# An antibody Fv against a Thermoproteaceae HEPN domain protein

The target is a HEPN domain-containing protein from Thermoproteaceae, possibly a single domain of a longer chain. Its site combines helical surfaces with adjoining loops and the chain termini, presenting both charged and nonpolar side chains.

Target sequence: MAHRWYSRAGRFRALASEFLRRGFYPEACFFAQQSAEFYLKGKLIEVTGARLYTHSILQLLTVLYQTLGRELSEELVRCAKYLTEQYIGSRYPDARMLEYDKDDAEQCIKCMEMIFTNVF

Starting Fv: VH: EVQLVESGGGLVQPGGSLKLSCAASGFTDDDYADNWVRQAPGKGLEWVARILDKEDDYDTYYADSVKDRFTISRDDSKNTAYLQMNNLKTEDTAVYYCARLAIENGIVILYWGQGTLVTVSS VL: QTVVTQEPSLTVSPGGTVTLTCGSSTGAGGGRLSRNWVQQKPGQAPRGLIGSTSKRLSGTPARFSGSLLGGKAALTLSGVQPEDEAEYYCLLISSKGMVFGGGTKLTVL

Backbone model:
């Protein structure tokens, strides 16, 4: 079952990268957040067999690491907070004071990749 | 106040069948996994079966000792899980507990019922 | 085919401290799995004590603590009371099910 969550996460990861390349910066961030969300939900099911209903990357990561008795690095926490913000901010045009730019989208991709490479 | 109540236990001959029920009440969410755990007289706890929720396609898992003889299912409209036990053996004699797995306040929690006795004897 | 190993029995004096351990055949105290502890008193249903390796569940006295110790899950009781006499099961939880240890019978004398 966790495989289906990972498969969807992988598709969203590829879409996020493609949107960055095409200059669709809000979409790159949205799919980066979705990719991390699905990946961490798969990890949580793999570790517990249960699910946490949330879009918060920070909450998923915190519960996962606390469950395993592991410490979160400050950089992972910063990335999780940043990605969590993208669920609302990238979906609604008026959700942020400033529009998404390439630097925002690159940070979203960087944080997404940090999750994939550093969470197990 | 959450509660799990098992029913359907009893005396059955080898080769017979029983269906256990686990009625849940007081739970506010439905994103949990239901399990059956058994305890033979004087023995330890042994996991038997698990069923995941709807978003995980109700995937099921079984201990090797019961695979192909037992079937776990759930009916979310009745907030009830079931264990169909077929081709029962004397080794299946145990108290059967329903155990519900949830994540609450960031903590992995197992809720336990009171158990129902299944005796498989000639 | 994970095997979870616990001490079969331990004895502790009232007010003393005891640590129960939980080893896994797949290494490191079940390294990527949730580790829970369950108490069962004679004639009673099991009761959850510790979830998520180290978190006390509602109703679990503060004298119980869960941790990782030397690559094993550990349950430490500090200031043991007579009512702590029970059987304690460690379990590893995964998407594929649960694996219980054989249980530790704690005697308080």

Numbering is sequential along each chain. Binder residues are marked heavy or light, and each mutant is compared with the working design, the best one so far. All structures and outcomes are computed predictions, and none has been checked by experiment.

## Light CDR-L1 and CDR-L2

Light Ser34→Tyr, in CDR-L1, weakens the modelled interaction. The serine's backbone hydrogen-bonds to that of target Val47, whereas the tyrosine mutant cannot be placed reliably on the target. A large ring may be hard to accommodate where the main chains come so close. Serine stays.

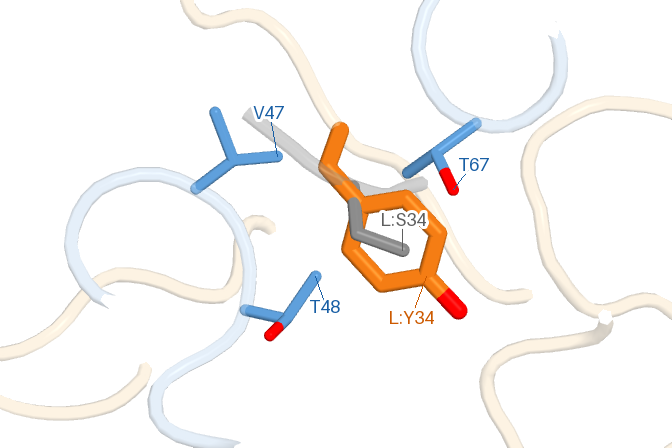
Light Ser34→Tyr with target Val47, Thr48 and Thr67, showing the old side chain in gray, the new one in orange and the target's residues in blue. These views use one predicted model apiece and draw its polar contacts as dashes; the text goes by what most predictions agree on, which may be fewer bonds.

Light Leu33→Tyr, one position earlier, is superior by the score and enters the working design. Leucine only grazes target Glu46, Val47 and Leu68, and tyrosine makes similarly marginal contact with target Val47, Thr67 and Leu68. These contacts do not explain the gain.

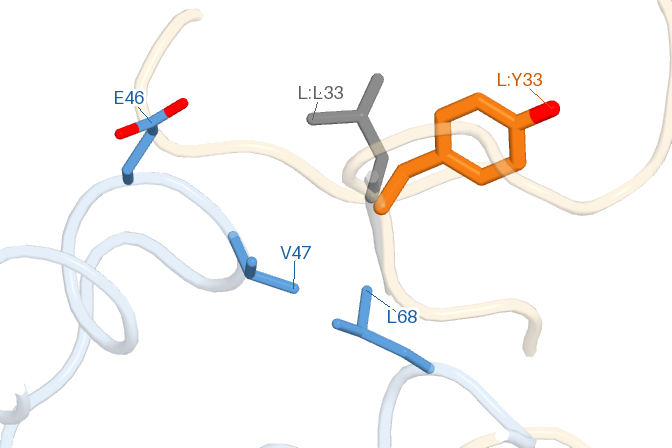
Light Leu33→Tyr beside target Glu46, Val47 and Leu68.

With light Ser52→Glu, in CDR-L2, the modelled interaction gets much weaker. Serine rests against target Thr67, and the mutant yields no dependable bound arrangement. One possible reason is that a longer, charged side chain fits poorly against this uncharged stretch of helix. The change is discarded.

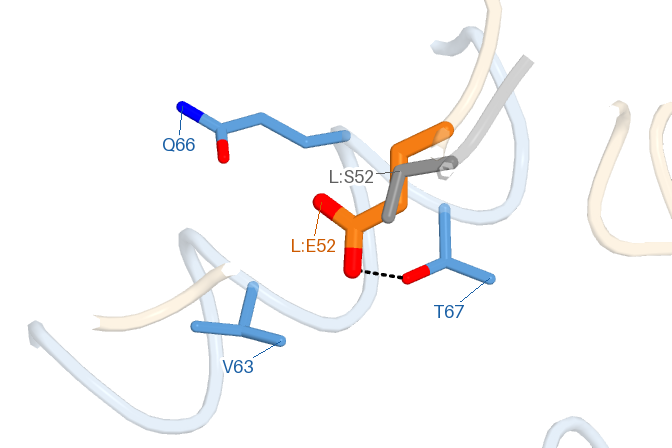
Light Ser52→Glu with target Val63, Gln66 and Thr67.

## Heavy CDR-H2 and the target arginines

Heavy Asp56→Phe is inferior by the score and is not kept. Aspartate hydrogen-bonds to target Trp5, lies against target Ile45 and forms a salt bridge with target Arg51. Phenylalanine touches the same residues but makes neither polar interaction. Elsewhere, heavy Asp30 replaces heavy Glu55 as a salt-bridge partner of target Arg51, and light Ser52 gains a hydrogen bond to target Thr67. Aromatic packing appears to be a poor substitute for a compact polar group here.

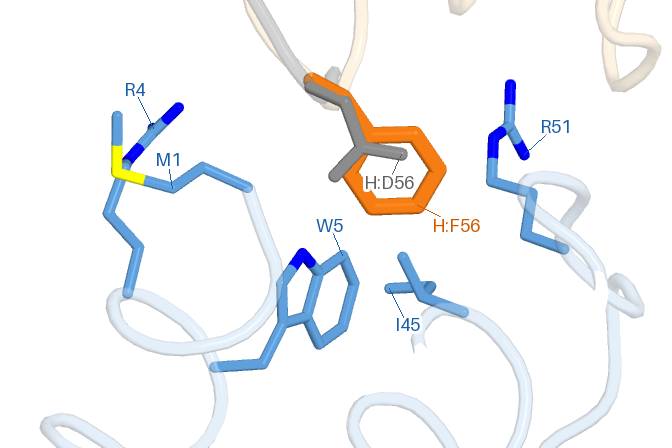
Heavy Asp56→Phe among target Met1, Arg4, Trp5, Ile45 and Arg51.

Heavy Asp56→Asn strengthens the modelled interaction and is carried forward. Asparagine gives up the salt bridge but preserves the hydrogen bond to target Trp5 and the contact with target Ile45. Target Arg51 meanwhile gains a salt bridge from heavy Asp30 and packing from heavy Asp53. Size and hydrogen bonding therefore seem to matter more than charge at this position, and a neutral amide may ease repulsion within a very acidic loop.

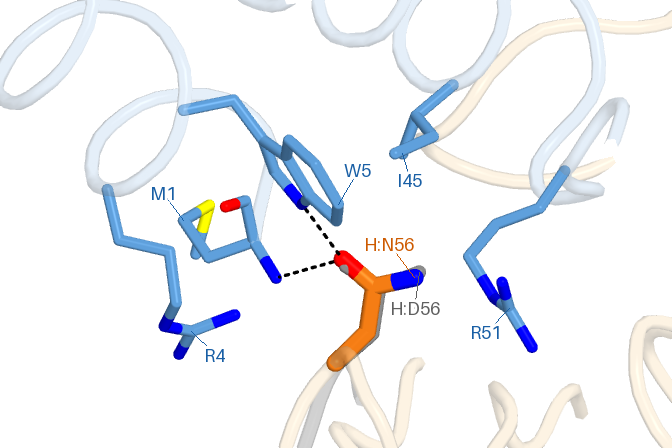
Heavy Asp56→Asn among target Met1, Arg4, Trp5, Ile45 and Arg51.

Heavy Asp57→Gln leaves the modelled interaction about the same, so aspartate remains. Both side chains lie against target Arg4, but only aspartate forms a salt bridge with it. That bridge seems dispensable, perhaps because heavy Asp59 also pairs with this arginine.

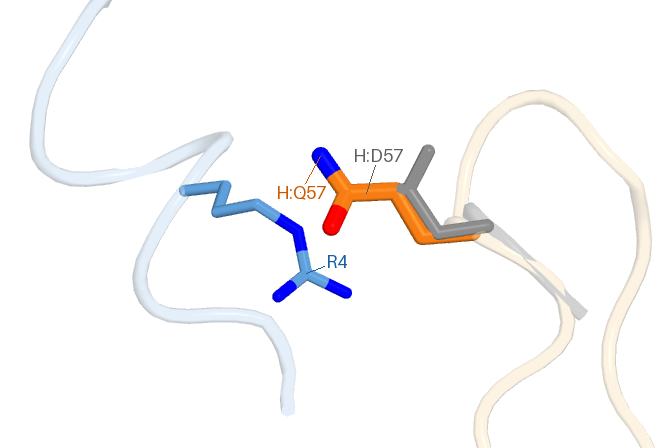
Heavy Asp57→Gln next to target Arg4.

The heavy Asp53→Arg mutant is far inferior by the score and is set aside. Aspartate contacts target Arg51 and pairs with its charge, while the mutant has no trustworthy predicted placement. Reversing the charge probably turns attraction into repulsion, and the added bulk may contribute.

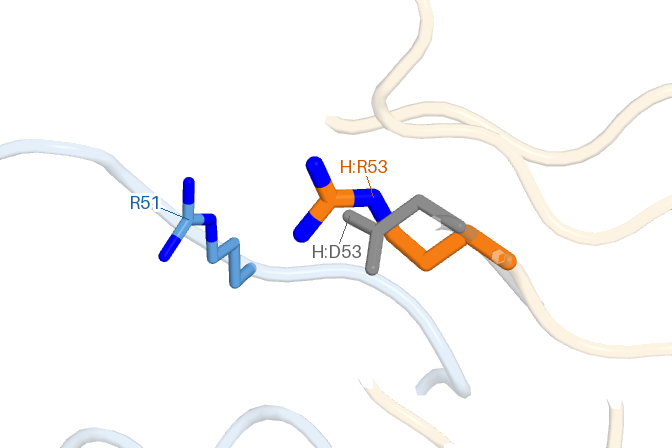
Heavy Asp53→Arg next to target Arg51.

## CDR-L3 and CDR-H1 along target Glu46 to Tyr53

Light Ser95→Gly, in CDR-L3, makes the modelled interaction much stronger and joins the working design. Serine meets target Glu46 through a hydrogen bond between backbones, a side-chain hydrogen bond to its backbone, and packing. Glycine retains only the bond between backbones. Nearby, light Lys96 comes into contact with target Met1 as heavy Asp59 loses it. Since the position itself loses contacts, the benefit plausibly comes from glycine's small size and backbone freedom, which could let the loop settle more comfortably.

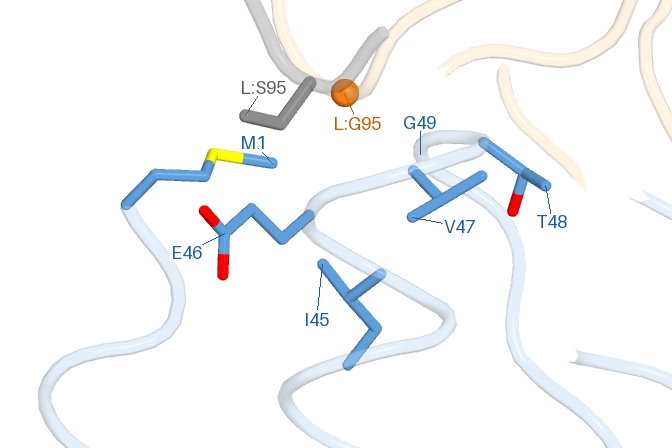
Light Ser95→Gly with target Met1 and the target segment from Ile45 to Gly49.

Light Gly95→Leu is far inferior by the score, and glycine is retained. Leucine keeps the backbone bond to target Glu46 and adds packing against it, while light Ser52 gains a hydrogen bond and packing with target Thr67. However, heavy Tyr61 and light Lys96 both lose contact with target Met1. The branched side chain may shift the loop at a cost that the new contacts cannot repay.

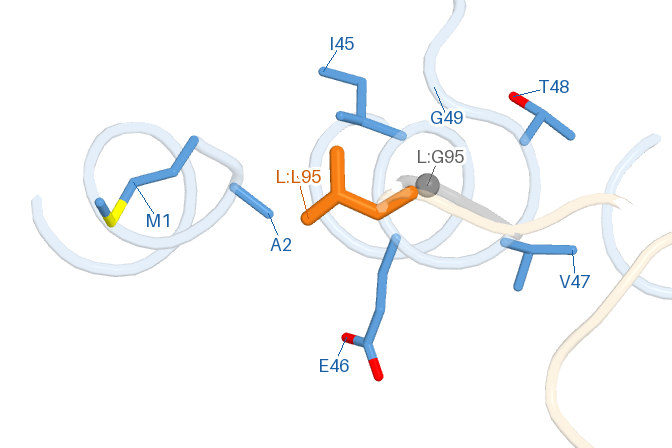
Light Gly95→Leu with target Met1, Ala2 and Ile45 to Gly49.

Heavy Asp31→Asn, in CDR-H1, is about equal by the score and is not adopted. Both residues sit against target Arg51 and share a main-chain hydrogen bond with it. Asparagine adds a side-chain hydrogen bond to that arginine's backbone and reaches target Tyr53, yet these additions bring no clear predicted benefit.

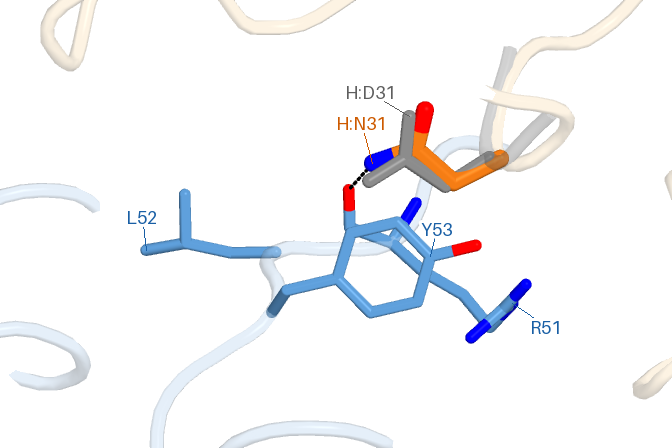
Heavy Asp31→Asn beside target Arg51, Leu52 and Tyr53.

Back in CDR-L3, light Gly95→Asp gives a weaker modelled interaction. The backbone bond survives, but aspartate now presses against target Glu46, bringing like charges together. Heavy Ala33 gains contact with target Gly49, and light Ser94 gains a backbone bond to target Val47. Against this, heavy Arg50 loses its hydrogen bond to the target Thr48 backbone, heavy Glu55 its salt bridge to target Arg51, and heavy Leu101 its contact with target Ala50. Repulsion may contribute, but neutral leucine also fares poorly, suggesting that space or flexibility is the common issue. Glycine stays.

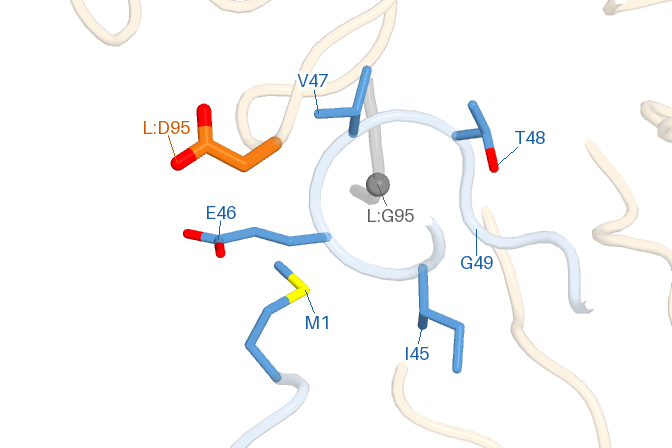
Light Gly95→Asp with target Met1 and Ile45 to Gly49.

## Contacts near target Thr67 and Arg4

With light Ser34→Arg, the modelled interaction becomes much weaker. In the working design, this CDR-L1 serine only brushes target Val47 and Thr67. Arginine lies against both and hydrogen-bonds to the valine's backbone, while light Tyr33 gains packing with target Leu68 and Gly69. However, heavy Leu101 loses contact with target Thr48, heavy Val108 with target Thr67, and the light Gly30 backbone no longer bonds to target Arg70. Together with the tyrosine mutant at this position, this suggests that bulk here disturbs the wider fit. Serine is kept.

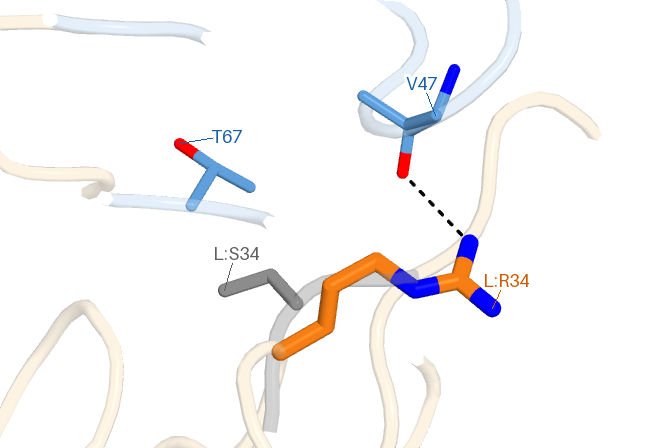
Light Ser34→Arg with target Val47 and Thr67.

Heavy Asp57→Phe, in CDR-H2, is inferior by the score and is dropped. The ring maintains contact with target Arg4, but the salt bridge disappears. Glutamine loses the same bridge without penalty, so the ring's bulk or nonpolar character is the likelier cause.

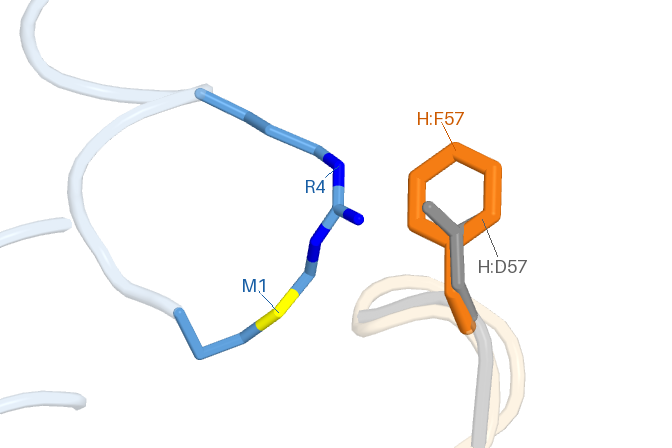
Heavy Asp57→Phe near target Met1 and Arg4.

After light Thr53→Val, in CDR-L2, the modelled interaction is essentially unchanged. Threonine hydrogen-bonds to the target Thr67 backbone and rests on target Gly69. Valine, similar in shape but lacking the hydroxyl, only skims target Thr67, Leu68 and Gly69. Light Arg35 also loses its hydrogen bond to the target Leu68 backbone. These bonds appear to offer little net benefit, and the working design keeps threonine.

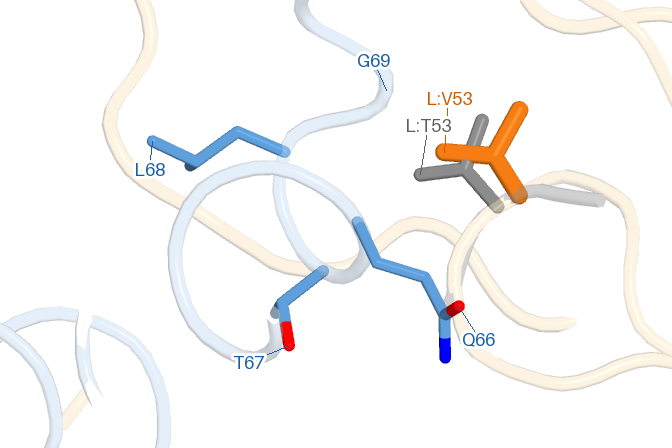
Light Thr53→Val with target Gln66, Thr67, Leu68 and Gly69.

## The interface as a whole

The best design combines light Leu33→Tyr, heavy Asp56→Asn and light Ser95→Gly. It is far superior to the starting Fv by the score, and its interface is predicted with confidence.

Final Fv: VH: EVQLVESGGGLVQPGGSLKLSCAASGFTDDDYADNWVRQAPGKGLEWVARILDKENDYDTYYADSVKDRFTISRDDSKNTAYLQMNNLKTEDTAVYYCARLAIENGIVILYWGQGTLVTVSS VL: QTVVTQEPSLTVSPGGTVTLTCGSSTGAGGGRYSRNWVQQKPGQAPRGLIGSTSKRLSGTPARFSGSLLGGKAALTLSGVQPEDEAEYYCLLISGKGMVFGGGTKLTVL

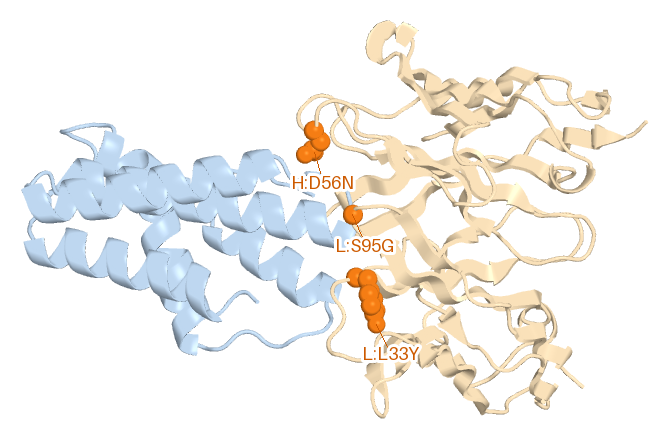
The final complex, with the target in pale blue, the binder in pale orange and the side chains that differ from the start as orange spheres.

The predictions favor acidic heavy-chain residues around target Arg51, including heavy Asp53, with a compact neutral amide at heavy 56 to bond with target Trp5. Facing target Arg4, heavy 57 suits a polar residue, either aspartate or glutamine. Heavy Leu101, Ile103 and Val108 and light Ile93 supply nonpolar contacts across target Leu44, Thr48, Ala50 and Thr67, although no mutant tests them directly.

On the light chain, the predictions favor glycine at 95 for its backbone approach to target Glu46, small serines at 34 and 52, and tyrosine over leucine at 33. Heavy 31 and light 53 tolerate the conservative changes tried. The features to avoid are bulk at light 34 and 95, glutamate at light 52, arginine at heavy 53, and phenylalanine at heavy 56 or 57. At this site, added contacts alone do not ensure a stronger predicted interaction.